# Swapping interface residues on a nanobody against HupJ

The starting design was a 116-residue nanobody modelled against the hydrogenase formation protein HupJ.

Target sequence: MTGGAPAPEADAVAWGELLAEGYREIGDRAMRDLPIYNDALGVEAVGFRRFNGSFVGIMVTPWFMNVVMPTSAMRERSGTSLRFRFPAGDIEFSVSEIGQMGRIASCSLFSPMFEFADMAAARATAEAALAELMLPEDSEEAARRREPATTPIDRRNFLRGALTERRE

Starting nanobody: EVQLVESGGGQVETGGSLRLSCQASGSTSSIFVNAWFRQRPGKEREFVATIDYLGDSITYGSSVKGRFTISRDNAKSTVYLQMNSLKPEDTAVYYCYAGTYSGKSWGQGTQVTVSS

The predicted pose of the binder on its target:
Amino acid sequence: MTGGAPAPEADAVAWGELLAEGYREIGDRAMRDLPIYNDALGVEAVGFRRFNGSFVGIMVTPWFMNVVMPTSAMRERSGTSLRFRFPAGDIEFSVSEIGQMGRIASCSLFSPMFEFADMAAARATAEAALAELMLPEDSEEAARRREPATTPIDRRNFLRGALTERRE
Amino acid sequence: EVQLVESGGGQVETGGSLRLSCQASGSTSSIFVNAWFRQRPGKEREFVATIDYLGDSITYGSSVKGRFTISRDNAKSTVYLQMNSLKPEDTAVYYCYAGTYSGKSWGQGTQVTVSS
Repeated sequence: MTGGAPAPEADAVAWGELLAEGYREIGDRAMRDLPIYNDALGVEAVGFRRFNGSFVGIMVTPWFMNVVMPTSAMRERSGTSLRFRFPAGDIEFSVSEIGQMGRIASCSLFSPMFEFADMAAARATAEAALAELMLPEDSEEAARRREPATTPIDRRNFLRGALTERRE
Repeated sequence: EVQLVESGGGQVETGGSLRLSCQASGSTSSIFVNAWFRQRPGKEREFVATIDYLGDSITYGSSVKGRFTISRDNAKSTVYLQMNSLKPEDTAVYYCYAGTYSGKSWGQGTQVTVSS
């Protein structure tokens, strides 16, 4: 439980880098041998910032792209997930505890990552997804994106992998 | 530190179904990914399916996509592989895999035999 003032932005970036290093170790120890590992990619923390008294950012790895937040919530035995309110709407997260990285709430955007040819493409998609998450549902920008020719899909579906429909 | 025990293998006719289970014990909180692999006689072990600990990230090998389903029950520390529409080429020893912070763990394997 956090009851103090929001952490400085540097703390959010530092937390993202701590997670990225942890995922690099996981990659080296367990994931590199699985065929879902995209060798063109590495691990990168993207856009970590303060949000509602906590942190949020996107973790890009060779095998997933997830929205991540720290959490004190215990992992539910019944499979119940957490919901967090974002400007774009309520987003469902699952809780994990990974070694010394602590408890992490995660929402999947992509798995596997083979549609990304390089980190630049993955990073650009992560940045776009984060911008979508922070765009209020009722804004003029969100309304333009829901026009029938381009985006009839629920915005949460966009965050869960609908980005392939927005190719350049 | 993580021990994996597969069960549910056996013989089944072409077109049939089987459900494999993989029960984990020991330091199960350290598991961040589970997978199934299989090995046909004389062949190298091949990937079948993977699921991360969150259940959000699921991927299948091309030869089983649409027919097999991986799932997990966190309360029981168990991962499942539901195999439908089985074919003779699915005959193999199926191995459970767990990726942990300290490395990899493999189960002993369970035989699946699909008869014509």

Numbering runs sequentially along each chain rather than by an antibody scheme. Every structure and binding effect here was computed, not measured.

The nanobody's Phe37, Phe47, Thr50 and Thr59 cradled the target loop Leu34–Pro35–Ile36. CDR1 lay against the target helix bearing Ile26 and Met31, while CDR2 reached target Arg75, Ser94, Val95 and Ser111. CDR3 made polar contacts with target Glu25, Arg29, Ala30 and Asp33.

## Trial 1: Gly103→Gln

The binder's Gly103, in CDR3, only grazed target Arg29 and Ala30. Once glutamine was introduced, the predicted interaction weakened, so the starting design remained the incumbent, or best so far. No reliable pose emerged to show why.

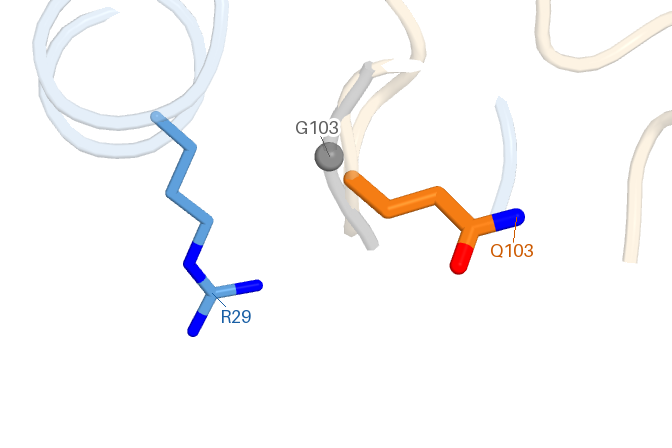
Gly103→Gln near target Arg29, with the old residue gray, the new orange and the target's blue. These views use one predicted model apiece and draw its polar contacts as dashes; only those that persist from model to model count as bonds in the text.

## Trial 2: Gly103→Met

The same glycine, beside target Arg29 and Ala30, became methionine. Predicted affinity fell relative to the incumbent, and the pose was uncertain. With polar and hydrophobic replacements both losing, this spot may need glycine's small size or backbone freedom.

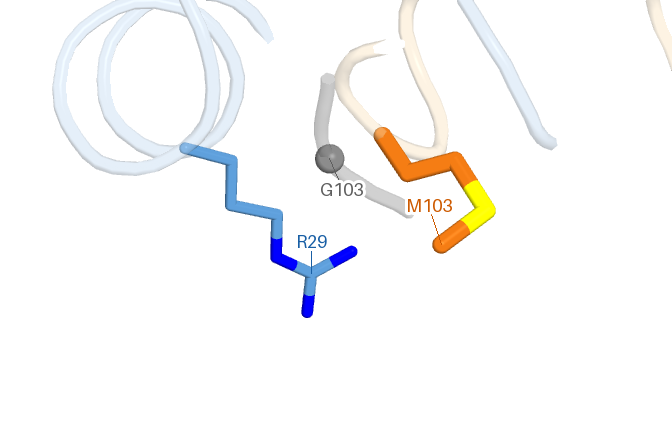
Gly103→Met near target Arg29.

## Trial 3: Leu54→Ile and Gly99→Glu

In CDR2, Leu54 rested on target Ser94 and Val95, while the binder's Gly99 in CDR3 brushed target Ala30. The swaps left the modelled hold looser than the incumbent's. No dependable pose resulted, so either isoleucine's branching or the added charge could have been responsible.

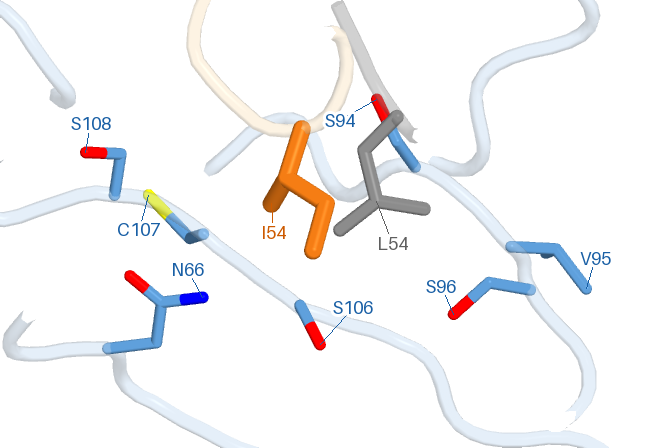
Leu54→Ile among target residues including Ser94, Val95 and Ser96.

## Trial 4: Lys104→Glu

CDR3's Lys104 formed a salt bridge with target Asp33. The glutamate variant was predicted to be a worse binder than the incumbent. It could not be placed reliably, but reversing the charge plausibly turned attraction into repulsion.

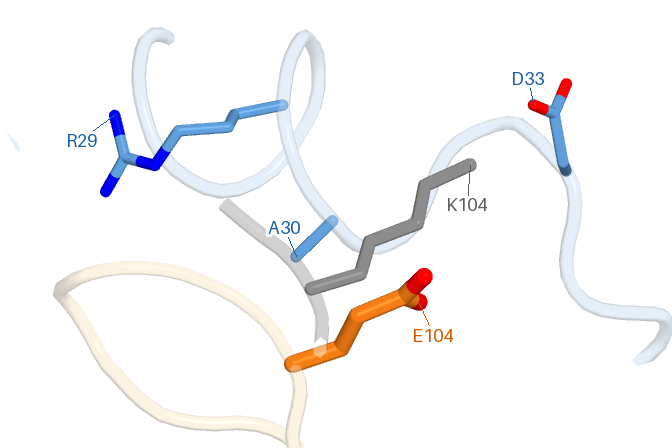
Lys104→Glu beside target Arg29, Ala30 and Asp33.

## Trial 5: Tyr97→Arg and Ser102→Pro

In CDR3, Tyr97 hydrogen-bonded to the target's Ala30 backbone and leaned on its Leu34, while Ser102 skimmed target Arg29. The variant behaved in the model as roughly equivalent to the incumbent and was not kept.

Arg97 preserved the backbone bond and traded the Leu34 contact for a salt bridge to target Asp33. Pro102 met target Glu25, while the binder's Tyr101 lost its backbone bond to target Arg29. Gains and losses may have cancelled.

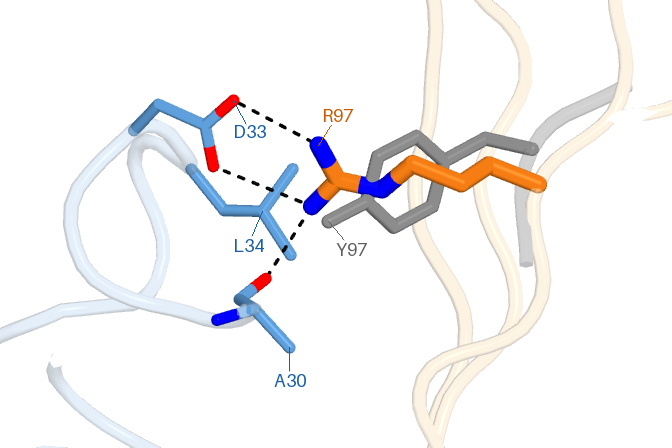
Tyr97→Arg beside target Ala30, Asp33 and Leu34.

## Trial 6: Ser57→Gln

CDR2's Ser57 hydrogen-bonded to target Ser111. With glutamine in its place, the predicted interaction strengthened, and this variant became the incumbent. Gln57 lay against target Ser111 and hydrogen-bonded to both it and Ser108. The longer amide probably helped by spanning two polar partners in this pose.

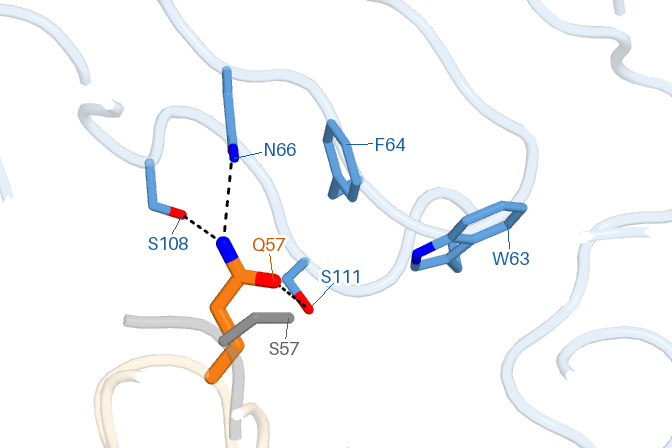
Ser57→Gln near target Trp63, Ser108 and Ser111.

## Trial 7: Leu54→Tyr and Thr100→Leu

Leu54 sat against target Ser94, and CDR3's Thr100 had no consistent partner. For this pair, computed affinity fell far below the incumbent's, with no trustworthy pose. Tyrosine may have been too bulky, although an effect of Leu100 on CDR3's shape could not be excluded.

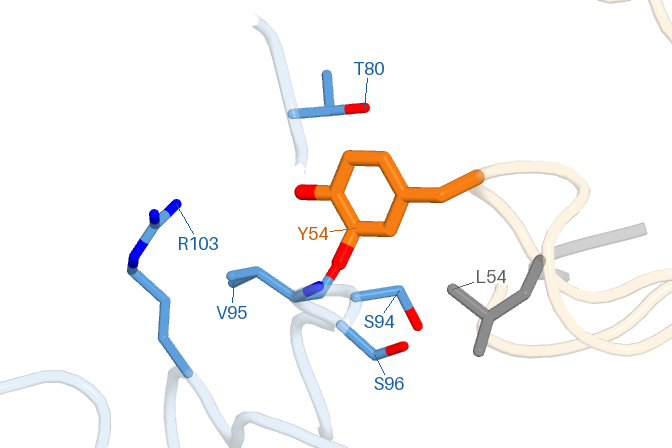
Leu54→Tyr near target Ser94, Val95 and Arg103.

## Trial 8: Ser29→Thr and Tyr97→Leu

CDR1's Ser29 hardly reached target Glu97. The binder's Tyr97 bonded to the target's Ala30 backbone and rested against its Asp33 and Leu34. These swaps left the predicted hold much looser than the incumbent's. The pose was unresolved, but leucine's side chain cannot hydrogen-bond, which made the lost backbone bond a suspect.

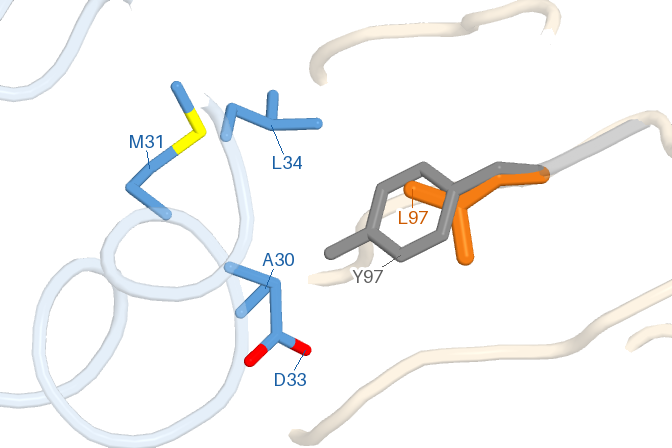
Tyr97→Leu laid onto the earlier design's pose, beside target Ala30, Met31, Asp33 and Leu34.

## Trial 9: Ser29→Asp and Tyr97→Thr

The same two binder residues changed, one near target Glu97 and the other bonded to target Ala30. This variant was modelled as a far worse binder than the incumbent and had no clear pose. Threonine may be too short for the bond that tyrosine and arginine both made. However, both losses at position 97 also involved a Ser29 swap.

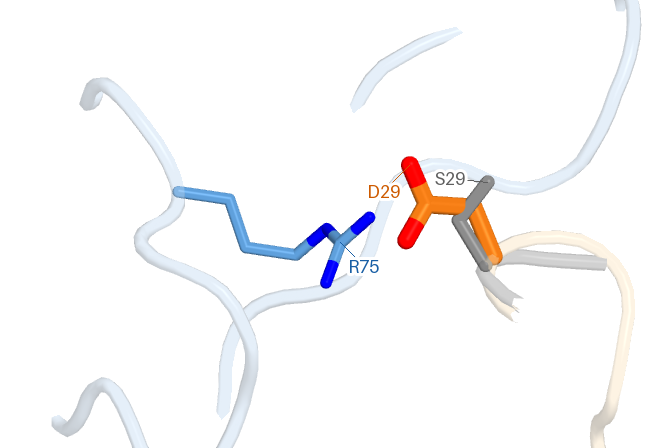
Ser29→Asp laid onto the earlier design's pose, near target Arg75.

## Trial 10: Thr59→Trp and Tyr101→Arg

CDR2's Thr59 touched target Ile36, and CDR3's Tyr101 lay on target Ile26, Ile98 and Gly99. The variant behaved as a greatly improved binder in the prediction and became the incumbent.

The pose shifted. Trp59 spread across target Ile36, Pro112 and Phe114, a hydrophobic patch suited to a broad ring. Arg101 formed a salt bridge with target Glu25, contacted target Ile26 and Met101, and bonded through its backbone to target Arg29. Leu54 also reached target Tyr23. Both swaps looked useful, but their contributions could not be separated.

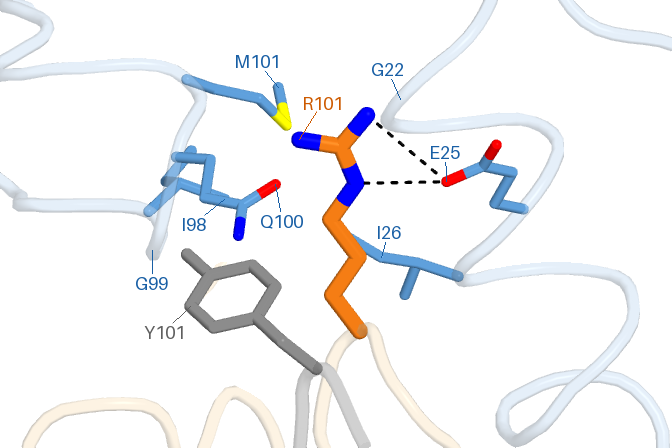
Tyr101→Arg among target Glu25, Ile26, Ile98 and Met101.

## Trial 11: Phe32→Val and Gln57→Ser

CDR1's Phe32 contacted target Ile26 and Ile98. Gln57 now lay against target Ile36, Ser111 and Pro112 and bonded to the target's Trp63 backbone. Once both swaps were introduced, the computed interaction strengthened, giving a new incumbent.

Val32 kept the contact with target Ile26, and Ser57 hydrogen-bonded to target Ser111. New bonds joined the binder's Ser29 and Arg101 to the target backbone at Gly99 and Gln100, respectively. Smaller side chains may have let the shifted pose settle closer, so glutamine's earlier advantage perhaps depended on the earlier pose.

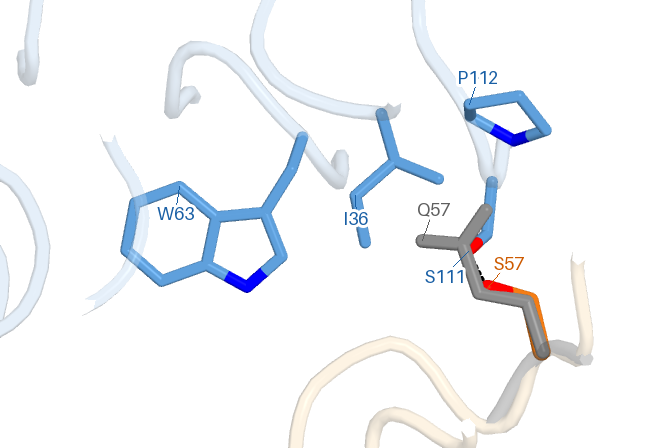
Gln57→Ser beside target Ile36, Trp63, Ser111 and Pro112.

## Trial 12: Leu54→Ala and Arg101→Tyr

Leu54 was now nestled among target Tyr23, Ile26, Phe64 and Ile98, while Arg101 ran along the target helix, paired with its Glu25. The variant's predicted affinity dropped steeply relative to the incumbent.

The pose moved, and Ala54 merely grazed target Ser96. Tyr101 contacted target Ile26, Ile98 and Gly99 but offered no salt bridge. Losing hydrophobic packing and charge pairing together probably explained the drop.

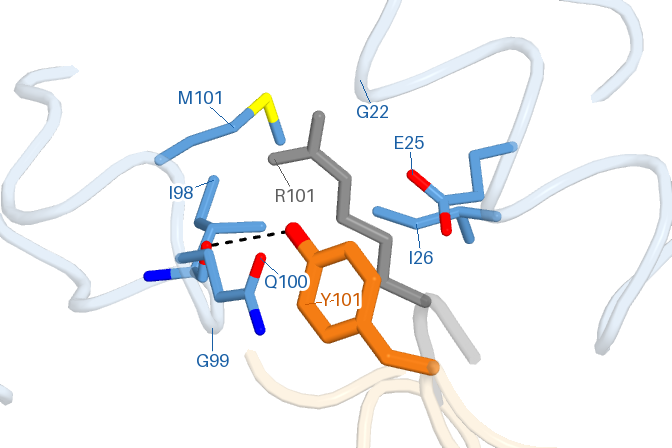
Arg101→Tyr among target Glu25, Ile26, Ile98 and Gly99.

## Trial 13: Gly55→Tyr

CDR2's Gly55 hydrogen-bonded through its backbone to target Ser111. Tyrosine left the modelled hold far looser than the incumbent's.

Tyr55 bonded to target Tyr23 and contacted target Phe64, Asn66 and Ser106. Yet the Ser111 bond disappeared, and the binder's Ser29, Asp52 and Leu54 lost contacts with target Gly99, Ile36 and Tyr23, respectively. The ring apparently gained its contacts by displacing more useful ones.

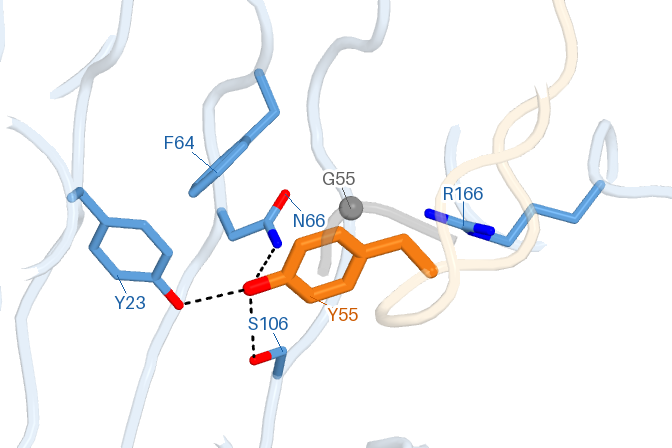
Gly55→Tyr near target Tyr23, Phe64, Asn66 and Ser106, with the old binder laid onto the new pose.

## Trial 14: Ser30→Gln and Gly55→Asp

CDR1's Ser30 brushed target Gly99, and Gly55 held its backbone bond to target Ser111. The variant was predicted to bind far worse than the incumbent.

Gln30 stayed peripheral. Asp55 made only glancing contacts, without the Ser111 bond, and Leu54 lost its backbone bond to target Asn66. Together with the tyrosine result, this suggested that the loop needs glycine to fit closely.

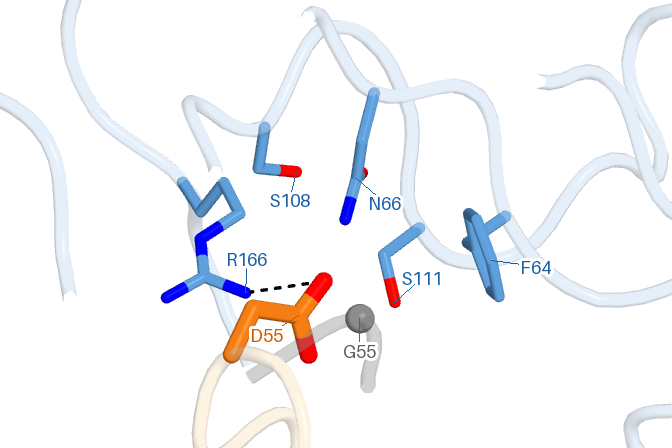
Gly55→Asp near target Phe64, Asn66, Ser108 and Ser111, with the old binder laid onto the new pose.

## Trial 15: Ile31→Pro and Thr50→Glu

CDR1's Ile31 lightly touched target Ile98, and CDR2's Thr50 pressed against target Ile36. The variant behaved in the model as a severely compromised binder beside the incumbent, with no convincing pose. Glutamate may have put a charge against hydrophobic surface, or proline may have distorted CDR1.

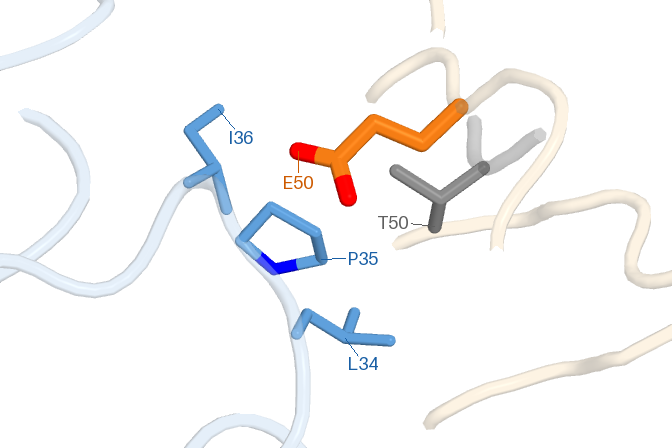
Thr50→Glu beside target Leu34, Pro35 and Ile36.

## Trial 16: Ser29→Asn and Arg101→Leu

Ser29 shared a backbone-to-backbone bond with target Gly99, and Arg101 engaged target Glu25 and the Gln100 backbone. With these swaps in place, the predicted interaction weakened sharply against the incumbent.

Asn29 lost its bond. Leu101 still contacted target Ile26 and kept the backbone bond to target Arg29, but lacked the salt bridge and the Gln100 bond. Hydrophobic contact alone seemed a poor substitute for arginine, though Asn29 may have shared the blame.

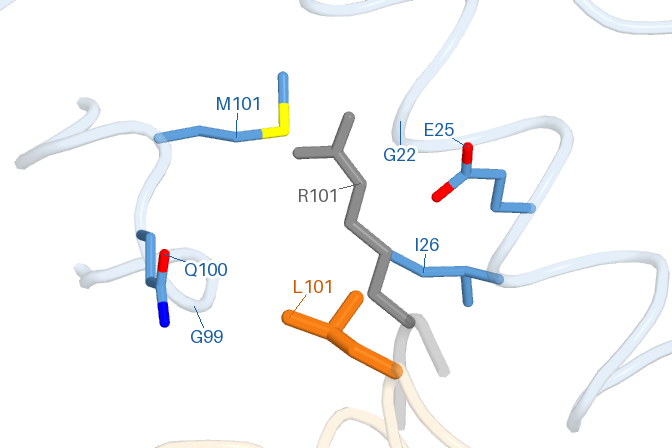
Arg101→Leu among target Glu25, Ile26, Gly99 and Gln100.

## Trial 17: Val32→Phe and Lys104→Asp

Val32 rested on target Ile26, and Lys104 paired with target Asp33. Computed affinity for this variant fell far below the incumbent's, and no pose was well supported. As with glutamate earlier, an acid at 104 probably repelled target Asp33. Restoring the larger phenylalanine may have added crowding.

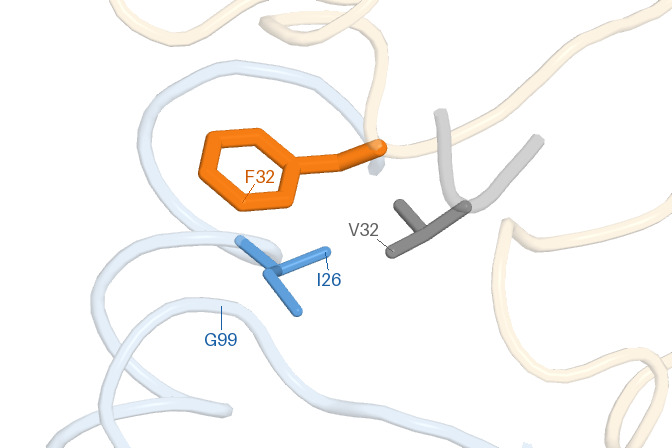
Val32→Phe near target Ile26 and Gly99.

## The final design and what HupJ wants

The best design came from trial 11 and was predicted to bind far better than the start. It carried Phe32→Val, Thr59→Trp and Tyr101→Arg, with position 57 back at serine.

Final nanobody: EVQLVESGGGQVETGGSLRLSCQASGSTSSIVVNAWFRQRPGKEREFVATIDYLGDSIWYGSSVKGRFTISRDNAKSTVYLQMNSLKPEDTAVYYCYAGTRSGKSWGQGTQVTVSS

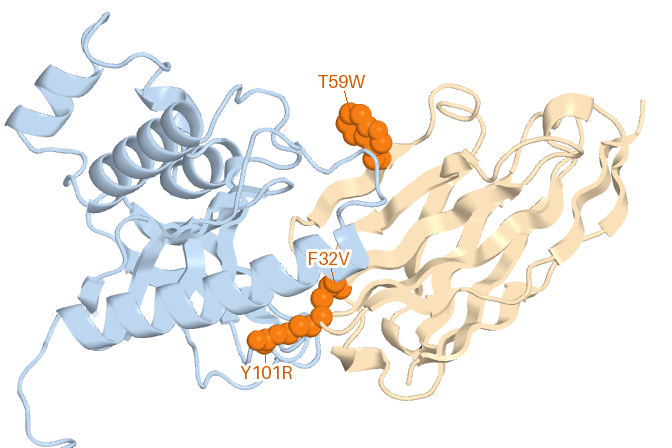
The final complex, with the target pale blue, the binder pale orange and side chains that differ from the start as orange spheres.

The predictions favor hydrophobic cover for the target's Leu34–Ile36 loop, supplied by Phe37, Phe47, Thr50 and a broad aromatic at 59 that also reaches target Pro112 and Phe114. Leucine at 54 suits the patch around target Tyr23 and Phe64. Positive charges at 101 and 104 complement target Glu25 and Asp33, and a long hydrogen-bond donor at 97 reaches the target's Ala30 backbone. In the final pose, compact Val32 and Ser57 are favored as a pair.

The predictions argue against acids at 104, against replacing Gly55 or Gly103, and more tentatively against charge at 50 or changes to Ser29. The evidence is most direct at 55, 103 and 104, where swaps were tested alone. Most other preferences rest on paired swaps or modelled contacts.